Biochemist: The target is a bacterial archease, or possibly one domain of it: MRSATAGFSLHPHTADIRLQVWAPTLQELFCVAAQGLAEVLVPEGCRRPAAPLRRWYRFAVHSPDETALLVDFLSMVLLASYLRRALFCRVRFLEFTPTSLQARLMGYSVEGFQQDVKAVTYHEAQIRLSEQGYEAWLVLDV

The starting design is a 69-residue minibinder: QPRYRIFVEGRHARLELEDDDGSRYELEIFDEGDGDEEETRESLRRELEEFRDLLIAVLAYRRRRRRRR

Folding the sequences together gives this model.
Amino acid sequence: MRSATAGFSLHPHTADIRLQVWAPTLQELFCVAAQGLAEVLVPEGCRRPAAPLRRWYRFAVHSPDETALLVDFLSMVLLASYLRRALFCRVRFLEFTPTSLQARLMGYSVEGFQQDVKAVTYHEAQIRLSEQGYEAWLVLDV
Amino acid sequence: QPRYRIFVEGRHARLELEDDDGSRYELEIFDEGDGDEEETRESLRRELEEFRDLLIAVLAYRRRRRRRR
């Protein structure tokens, strides 16, 4: 029986945070991964009323494979978050393939982040597909 | 060394960046305010220049720690 749910979990360690994500589709996997990153930056931040940003962002990423695409995608979200001091809780994909995406970021301003993240890393990153759906583990340097 | 271009037109700006490994990144910013157009263009350019600098730094950092796939 294939799981119809999508989600994430956080596993803090001394020098990094391990982010587990799962979803029925690859596109949803990227969505919950962005939600997981936002949860690291500001715990429970995505449950707050959002003031609209005056500027909105659209980005495109082209990477060699789907794991690289996921890491590169999250890196772009992380950079946008720091630059705008914003929390991007939702992502809408305008185009999505295993090696290319175009996305609009939807979020709001925050006063600061409760956890710094230096980088989303390729360390042991792997997307797996099984009867249960897609799953990935990601290591965030903190 | 990554190559980049920045375009600013009206209340819209776009950064294009290509890393040495062929990975490509585009970021577009759309300003929905009604402020002065010239000030808006300058602000958009500065924002993309900052994003560019941060992206280049992250790519260099990851290269030093791990190779991209």

Where does it sit?

Structural biologist: All the structures and binding effects here come from computational prediction, with no laboratory measurement behind them. The binder's third strand pairs with the target strand running from Arg55 to His62. The binder's helix lies against a target helix that presents nonpolar Met76, Leu79, Ala80 and Leu83, flanked by charged Asp72 and Arg84.

Biochemist: Binder Leu27, on the pairing strand, rests against target Tyr57. Is L27E bad news for predicted binding?

Structural biologist: Yes, predicted binding suffers badly. The mutant cannot be placed reliably on the target, so its contacts are unknown. The likely problem is the cost of burying a charge in nonpolar surroundings. The starting design remains the running best.

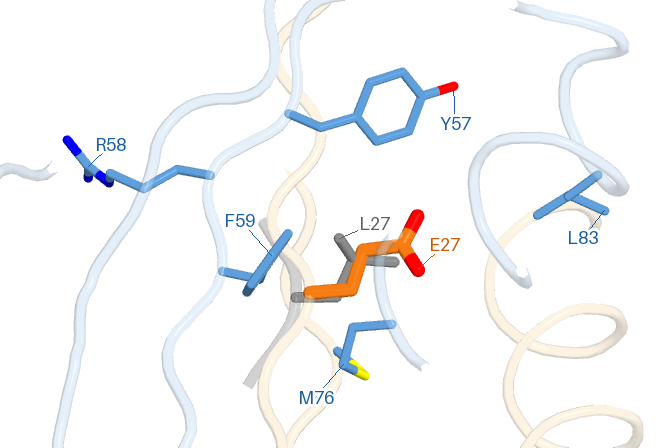
L27E is laid onto the earlier pose near target Tyr57, Phe59, Met76 and Leu83, with the old side chain gray, the new one orange and target residues blue. Dashes in these pictures mark polar contacts in a single prediction; the description keeps to bonds found in a majority of the models.

Biochemist: Leu54, in the binder's helix, touches target Leu79. Does L54V help, hurt or make no difference?

Structural biologist: It is predicted to hurt, so leucine stays. Val54 still meets Leu79, but binder Glu26, Glu47 and Arg66 lose their packing against target Ala60, Leu83 and Tyr122, respectively. Valine is shorter and less suited to a helix, which may shift how the binder sits.

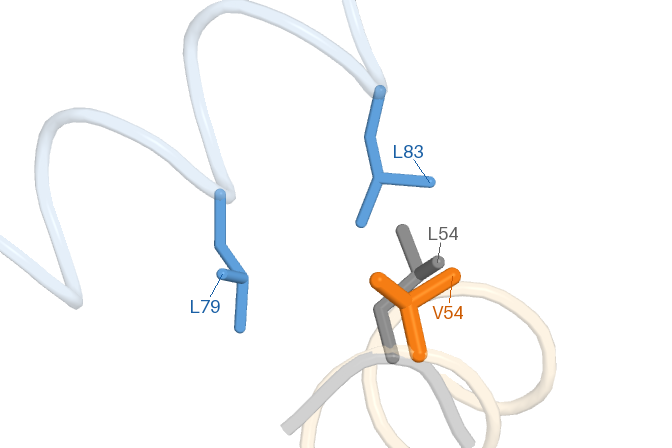
L54V is shown with target Leu79 and Leu83.

Biochemist: Arg68, in the binder's tail, has no lasting contact with the target. Is R68Q better, worse or the same as the running best?

Structural biologist: About the same in the prediction, and it isn't kept. Gln68 finds no steady partner either, so this charge probably matters little.

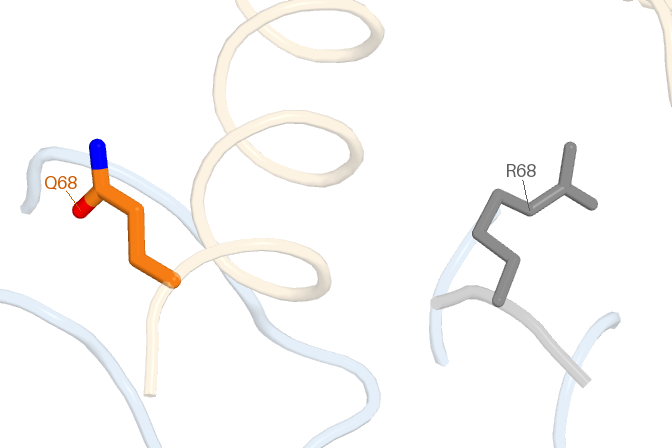
R68Q is shown with the old binder laid onto the new pose and no target residue close enough to draw.

Biochemist: Arg65, late in the binder's helix, forms a salt bridge with target Asp141. How does R65K stack up?

Structural biologist: Roughly level on computed binding, so arginine stays. Lysine keeps the positive charge but only grazes Asp141, suggesting that the bridge adds little.

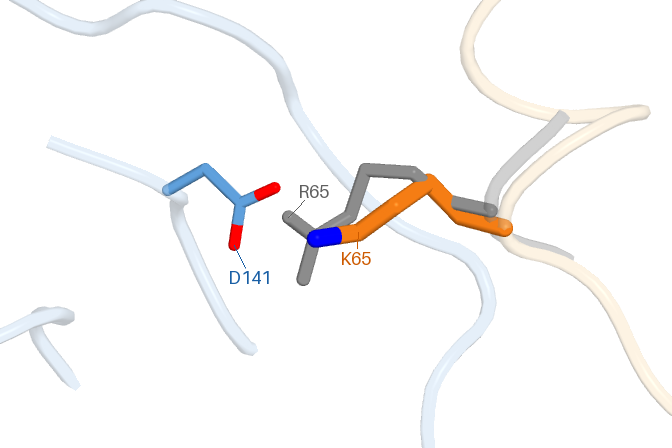
R65K is shown beside target Asp141.

Biochemist: Glu50, in the binder's helix, lies against target Leu83. Suppose I say E50F would impair recognition. True?

Structural biologist: Not true; predicted recognition stays steady, and the mutation is left behind. Phe50 also lies against Leu83 but gains no other partner, which may be why a more hydrophobic side chain brings no benefit.

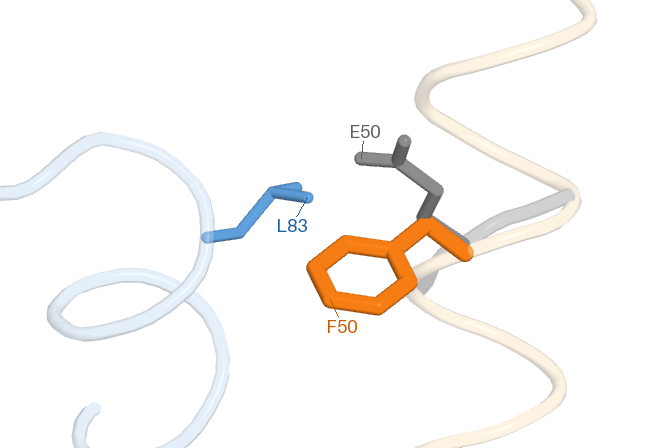
E50F is shown beside target Leu83.

Biochemist: Tyr25, on the binder's pairing strand, nestles against target Val61, Asp72 and Met76. Is Y25F bad news?

Structural biologist: No, good news: predicted binding rises, and this becomes the running best. Phe25 keeps the same neighbors. Elsewhere, binder Leu27 gains contact with target Phe59, while binder Glu47 loses contact with target Leu83. The mutation removes only a hydroxyl, so the site probably suits the ring but offers too little to repay burying a polar group.

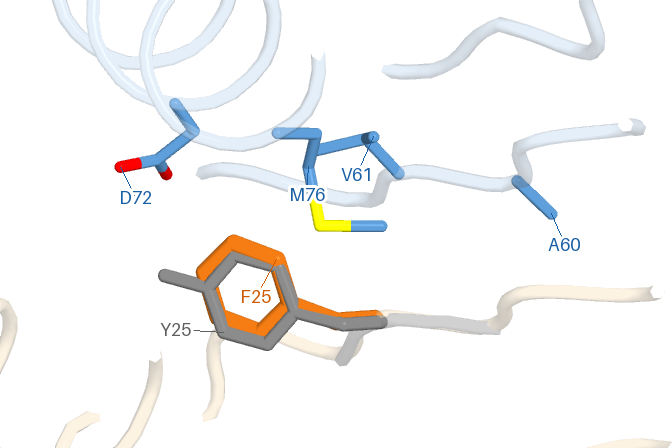
Y25F is shown among target Ala60, Val61, Asp72 and Met76.

Biochemist: Binder Leu27 now touches target Tyr57 and Phe59. How would you rate L27F: helpful, harmful or neutral?

Structural biologist: Helpful, by prediction, and it joins Y25F in the running best. Phe27 keeps Tyr57, gives up Phe59 and reaches Met76, Ala80 and Leu83 on the target helix. Leu83 also regains contact with binder Glu47 and loses it with binder Leu54. The larger ring seems to fill the nonpolar space between the target's strand and helix, which would also explain why glutamate fares so poorly here.

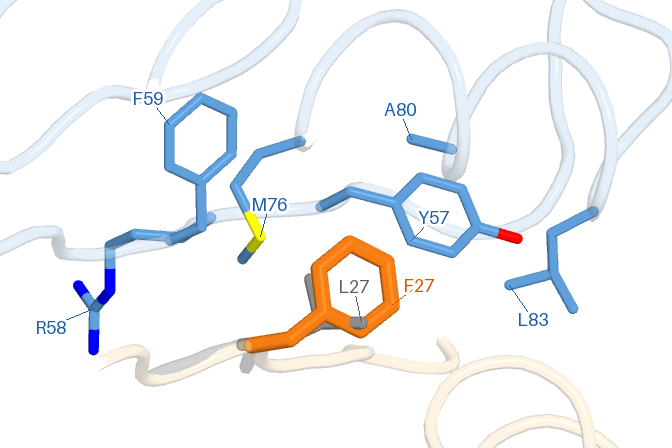
L27F is shown with target Tyr57, Phe59, Met76, Ala80 and Leu83.

Biochemist: Glu42, in the binder's helix, has no regular target partner. Is E42R better, worse or the same?

Structural biologist: Predicted binding is much the same, so glutamate stays. Arg42 doesn't engage the target either, which probably explains why reversing the charge is tolerated.

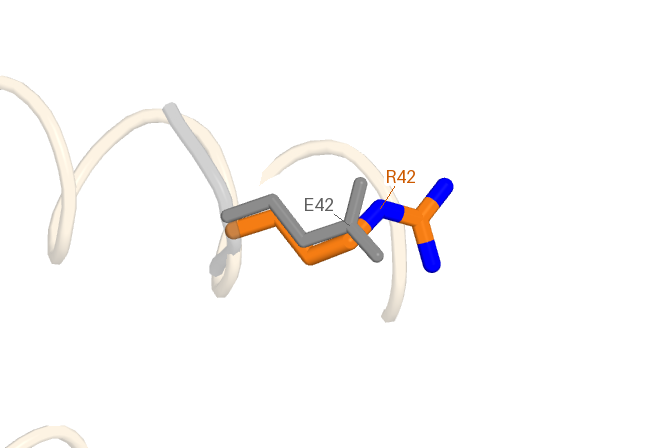
E42R is shown with no target residue near enough to draw.

Biochemist: Glu47, in the binder's helix, forms salt bridges with target Arg55 and Arg84, hydrogen-bonds to Tyr57 and touches Leu83. How does E47Y compare with the running best?

Structural biologist: It falls behind in predicted binding and is dropped. Tyr47 leans on Tyr57 and Leu83, but the salt bridges and hydrogen bond are gone. Target Leu83 also trades contact with binder Phe27 for binder Leu54. Ring packing apparently cannot replace a carboxylate held between positive charges.

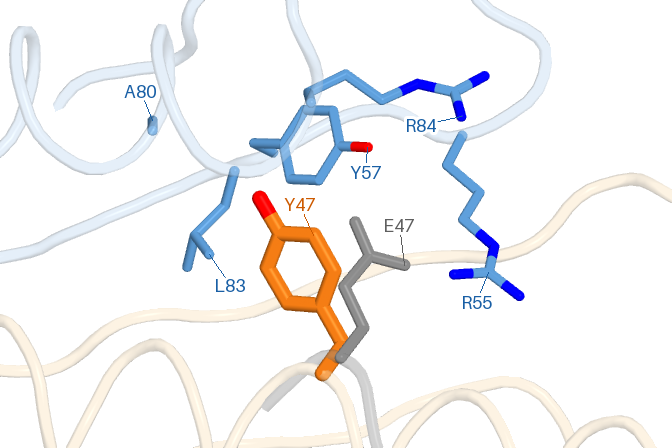
E47Y is shown with target Arg55, Tyr57, Leu83 and Arg84.

Biochemist: Binder Glu26 touches target Ala60, and their backbones share a hydrogen bond. E26V would impair recognition: true or false?

Structural biologist: False; modelled recognition holds steady, and the running best is unchanged. Val26 keeps both the bond and the packing. This strand position seems to work mainly through its backbone.

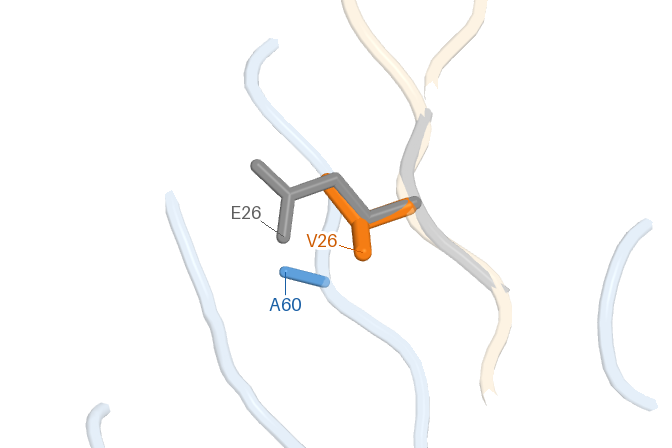
E26V is shown beside target Ala60.

Biochemist: Ser23, early in the binder's pairing strand, only brushes target His62, Ser63, Pro64 and Asp72. Is S23Y bad news?

Structural biologist: Yes, binding is expected to suffer, so serine stays. Tyr23 settles against Pro64, and the contacts don't explain the decline. The ring may simply be too bulky for this spot.

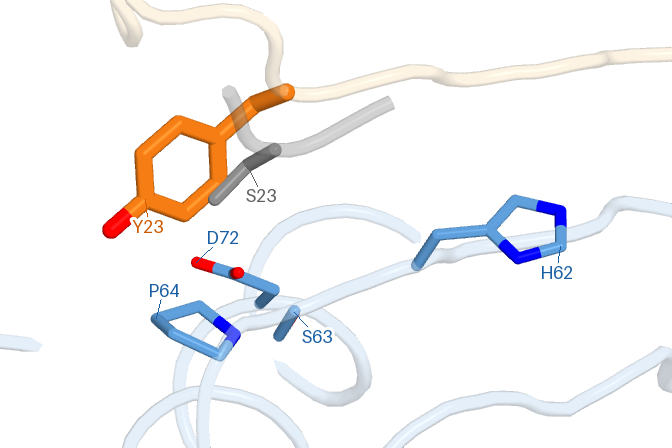
S23Y is shown with target His62, Ser63, Pro64 and Asp72.

Biochemist: Binder Glu32, in the loop after that strand, rests on target Trp56 and hydrogen-bonds to it. Does E32D help or hurt, or is it neutral?

Structural biologist: Neutral in the prediction, and not carried forward. The shorter Asp32 keeps a hydrogen bond to Trp56, loses the packing and makes a backbone hydrogen bond with target Arg54. Those changes may offset each other.

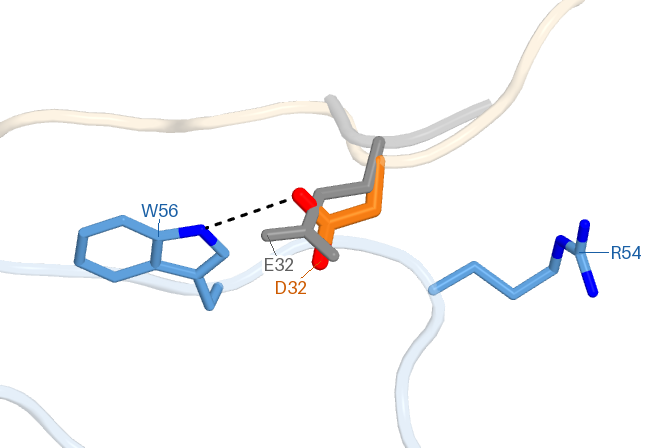
E32D is shown with target Arg54 and Trp56.

Biochemist: E32R reverses the charge of that same binder residue beside target Trp56. Is this mutant better, worse or the same?

Structural biologist: About the same, as computed, so Glu32 remains. Arg32 lies against target Arg54 and Trp56 and bonds to Arg54 backbone to backbone, but it also sits near the like charge of target Arg104. The loop appears able to accommodate either charge.

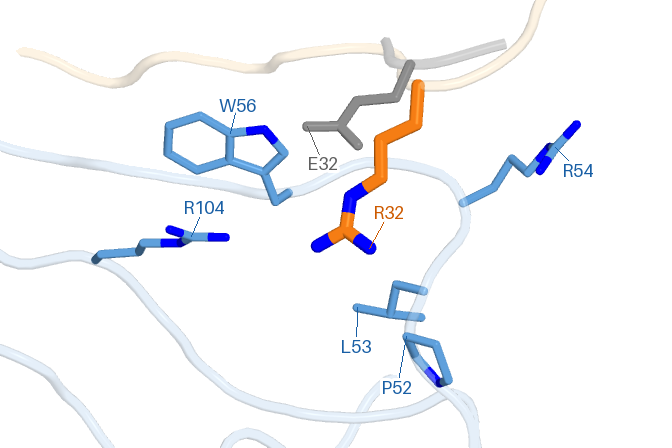
E32R is shown with target Pro52, Leu53, Arg54, Trp56 and Arg104.

Biochemist: On the pairing strand, binder Glu28 meets target Arg58 through a backbone hydrogen bond, packing and a salt bridge. How does E28Q stack up?

Structural biologist: Roughly level in predicted binding, and it isn't adopted. Gln28 loses the salt bridge but keeps the rest. That bridge is probably exposed to water, where ion pairs often contribute little.

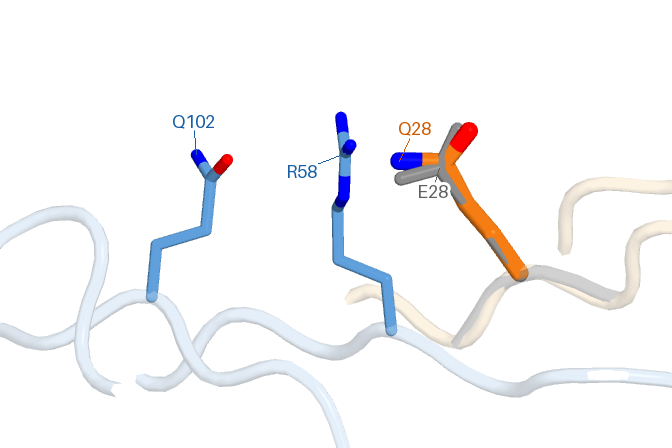
E28Q is shown with target Arg58 and Gln102.

Biochemist: R65I removes the charge that pairs binder Arg65 with target Asp141. Is it true that this would impair recognition?

Structural biologist: No, recognition is predicted to stay about level, and Arg65 is retained. Ile65 has no bridge and merely skims target Thr121. Together with the lysine mutant, this suggests the bridge is dispensable.

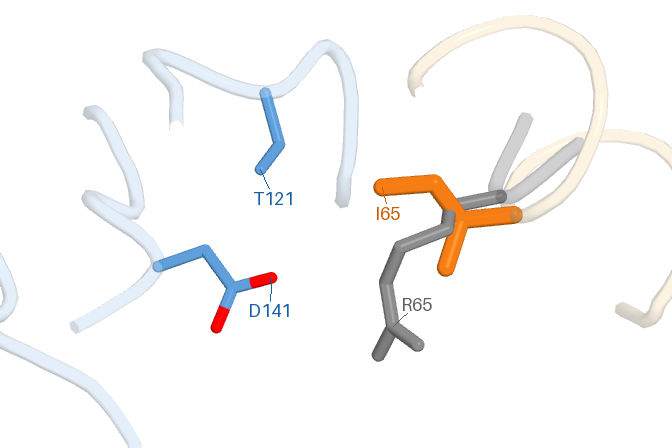
R65I is shown with target Thr121 and Asp141.

Biochemist: Binder Phe25 sits against target Val61, Asp72 and Met76. Is F25I bad news?

Structural biologist: Yes, modelled binding suffers, so phenylalanine stays. Ile25 reaches only Met76, and binder Glu26, Phe51 and Leu55 lose their packing against target Ala60, Ala80 and Met76, respectively. Being nonpolar seems insufficient: the site probably favors the reach and flat shape of a ring, without tyrosine's hydroxyl.

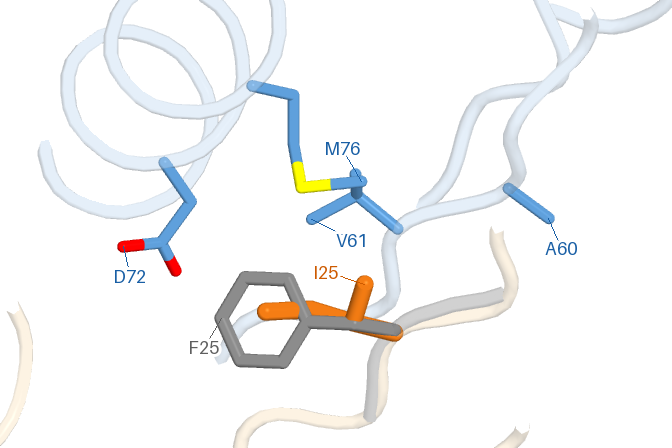
F25I is shown among target Ala60, Val61, Asp72 and Met76.

Biochemist: Which design comes out best overall?

Structural biologist: Y25F+L27F, which has a confidently modelled interface and is predicted to bind far better than the start. Its sequence is: QPRYRIFVEGRHARLELEDDDGSRFEFEIFDEGDGDEEETRESLRRELEEFRDLLIAVLAYRRRRRRRR

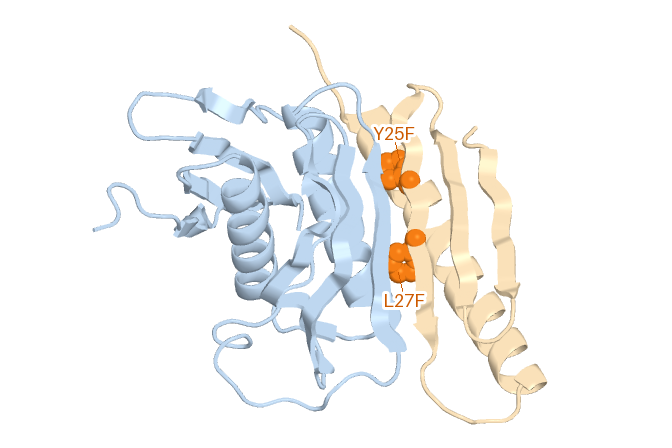
The whole final complex has the target in pale blue, the binder in pale orange and the Y25F+L27F side chains as orange spheres.

Biochemist: So what does this target want from a binder?

Structural biologist: The predictions favor a strand that pairs with the target's through the backbones of binder Arg24, Glu26, Glu28 and Phe30, with phenylalanines at 25 and 27 reaching toward target Met76 and its neighbors. On the binder's helix, they favor glutamate at 47, between target Arg55 and Arg84, and leucine over valine at 54, against target Leu79. Binder Phe51 and Leu55 also cover the nonpolar patch, while Tyr61 and Arg62 add polar links, though no mutant tests these.

Binder positions 26, 28, 32, 42, 50, 65 and 68 tolerate the substitutions tried, even where a salt bridge is lost. The predictions argue against losing the ring at 25, replacing the carboxylate at 47 with a ring, putting a bulky aromatic at 23 and, above all, placing a negative charge at 27.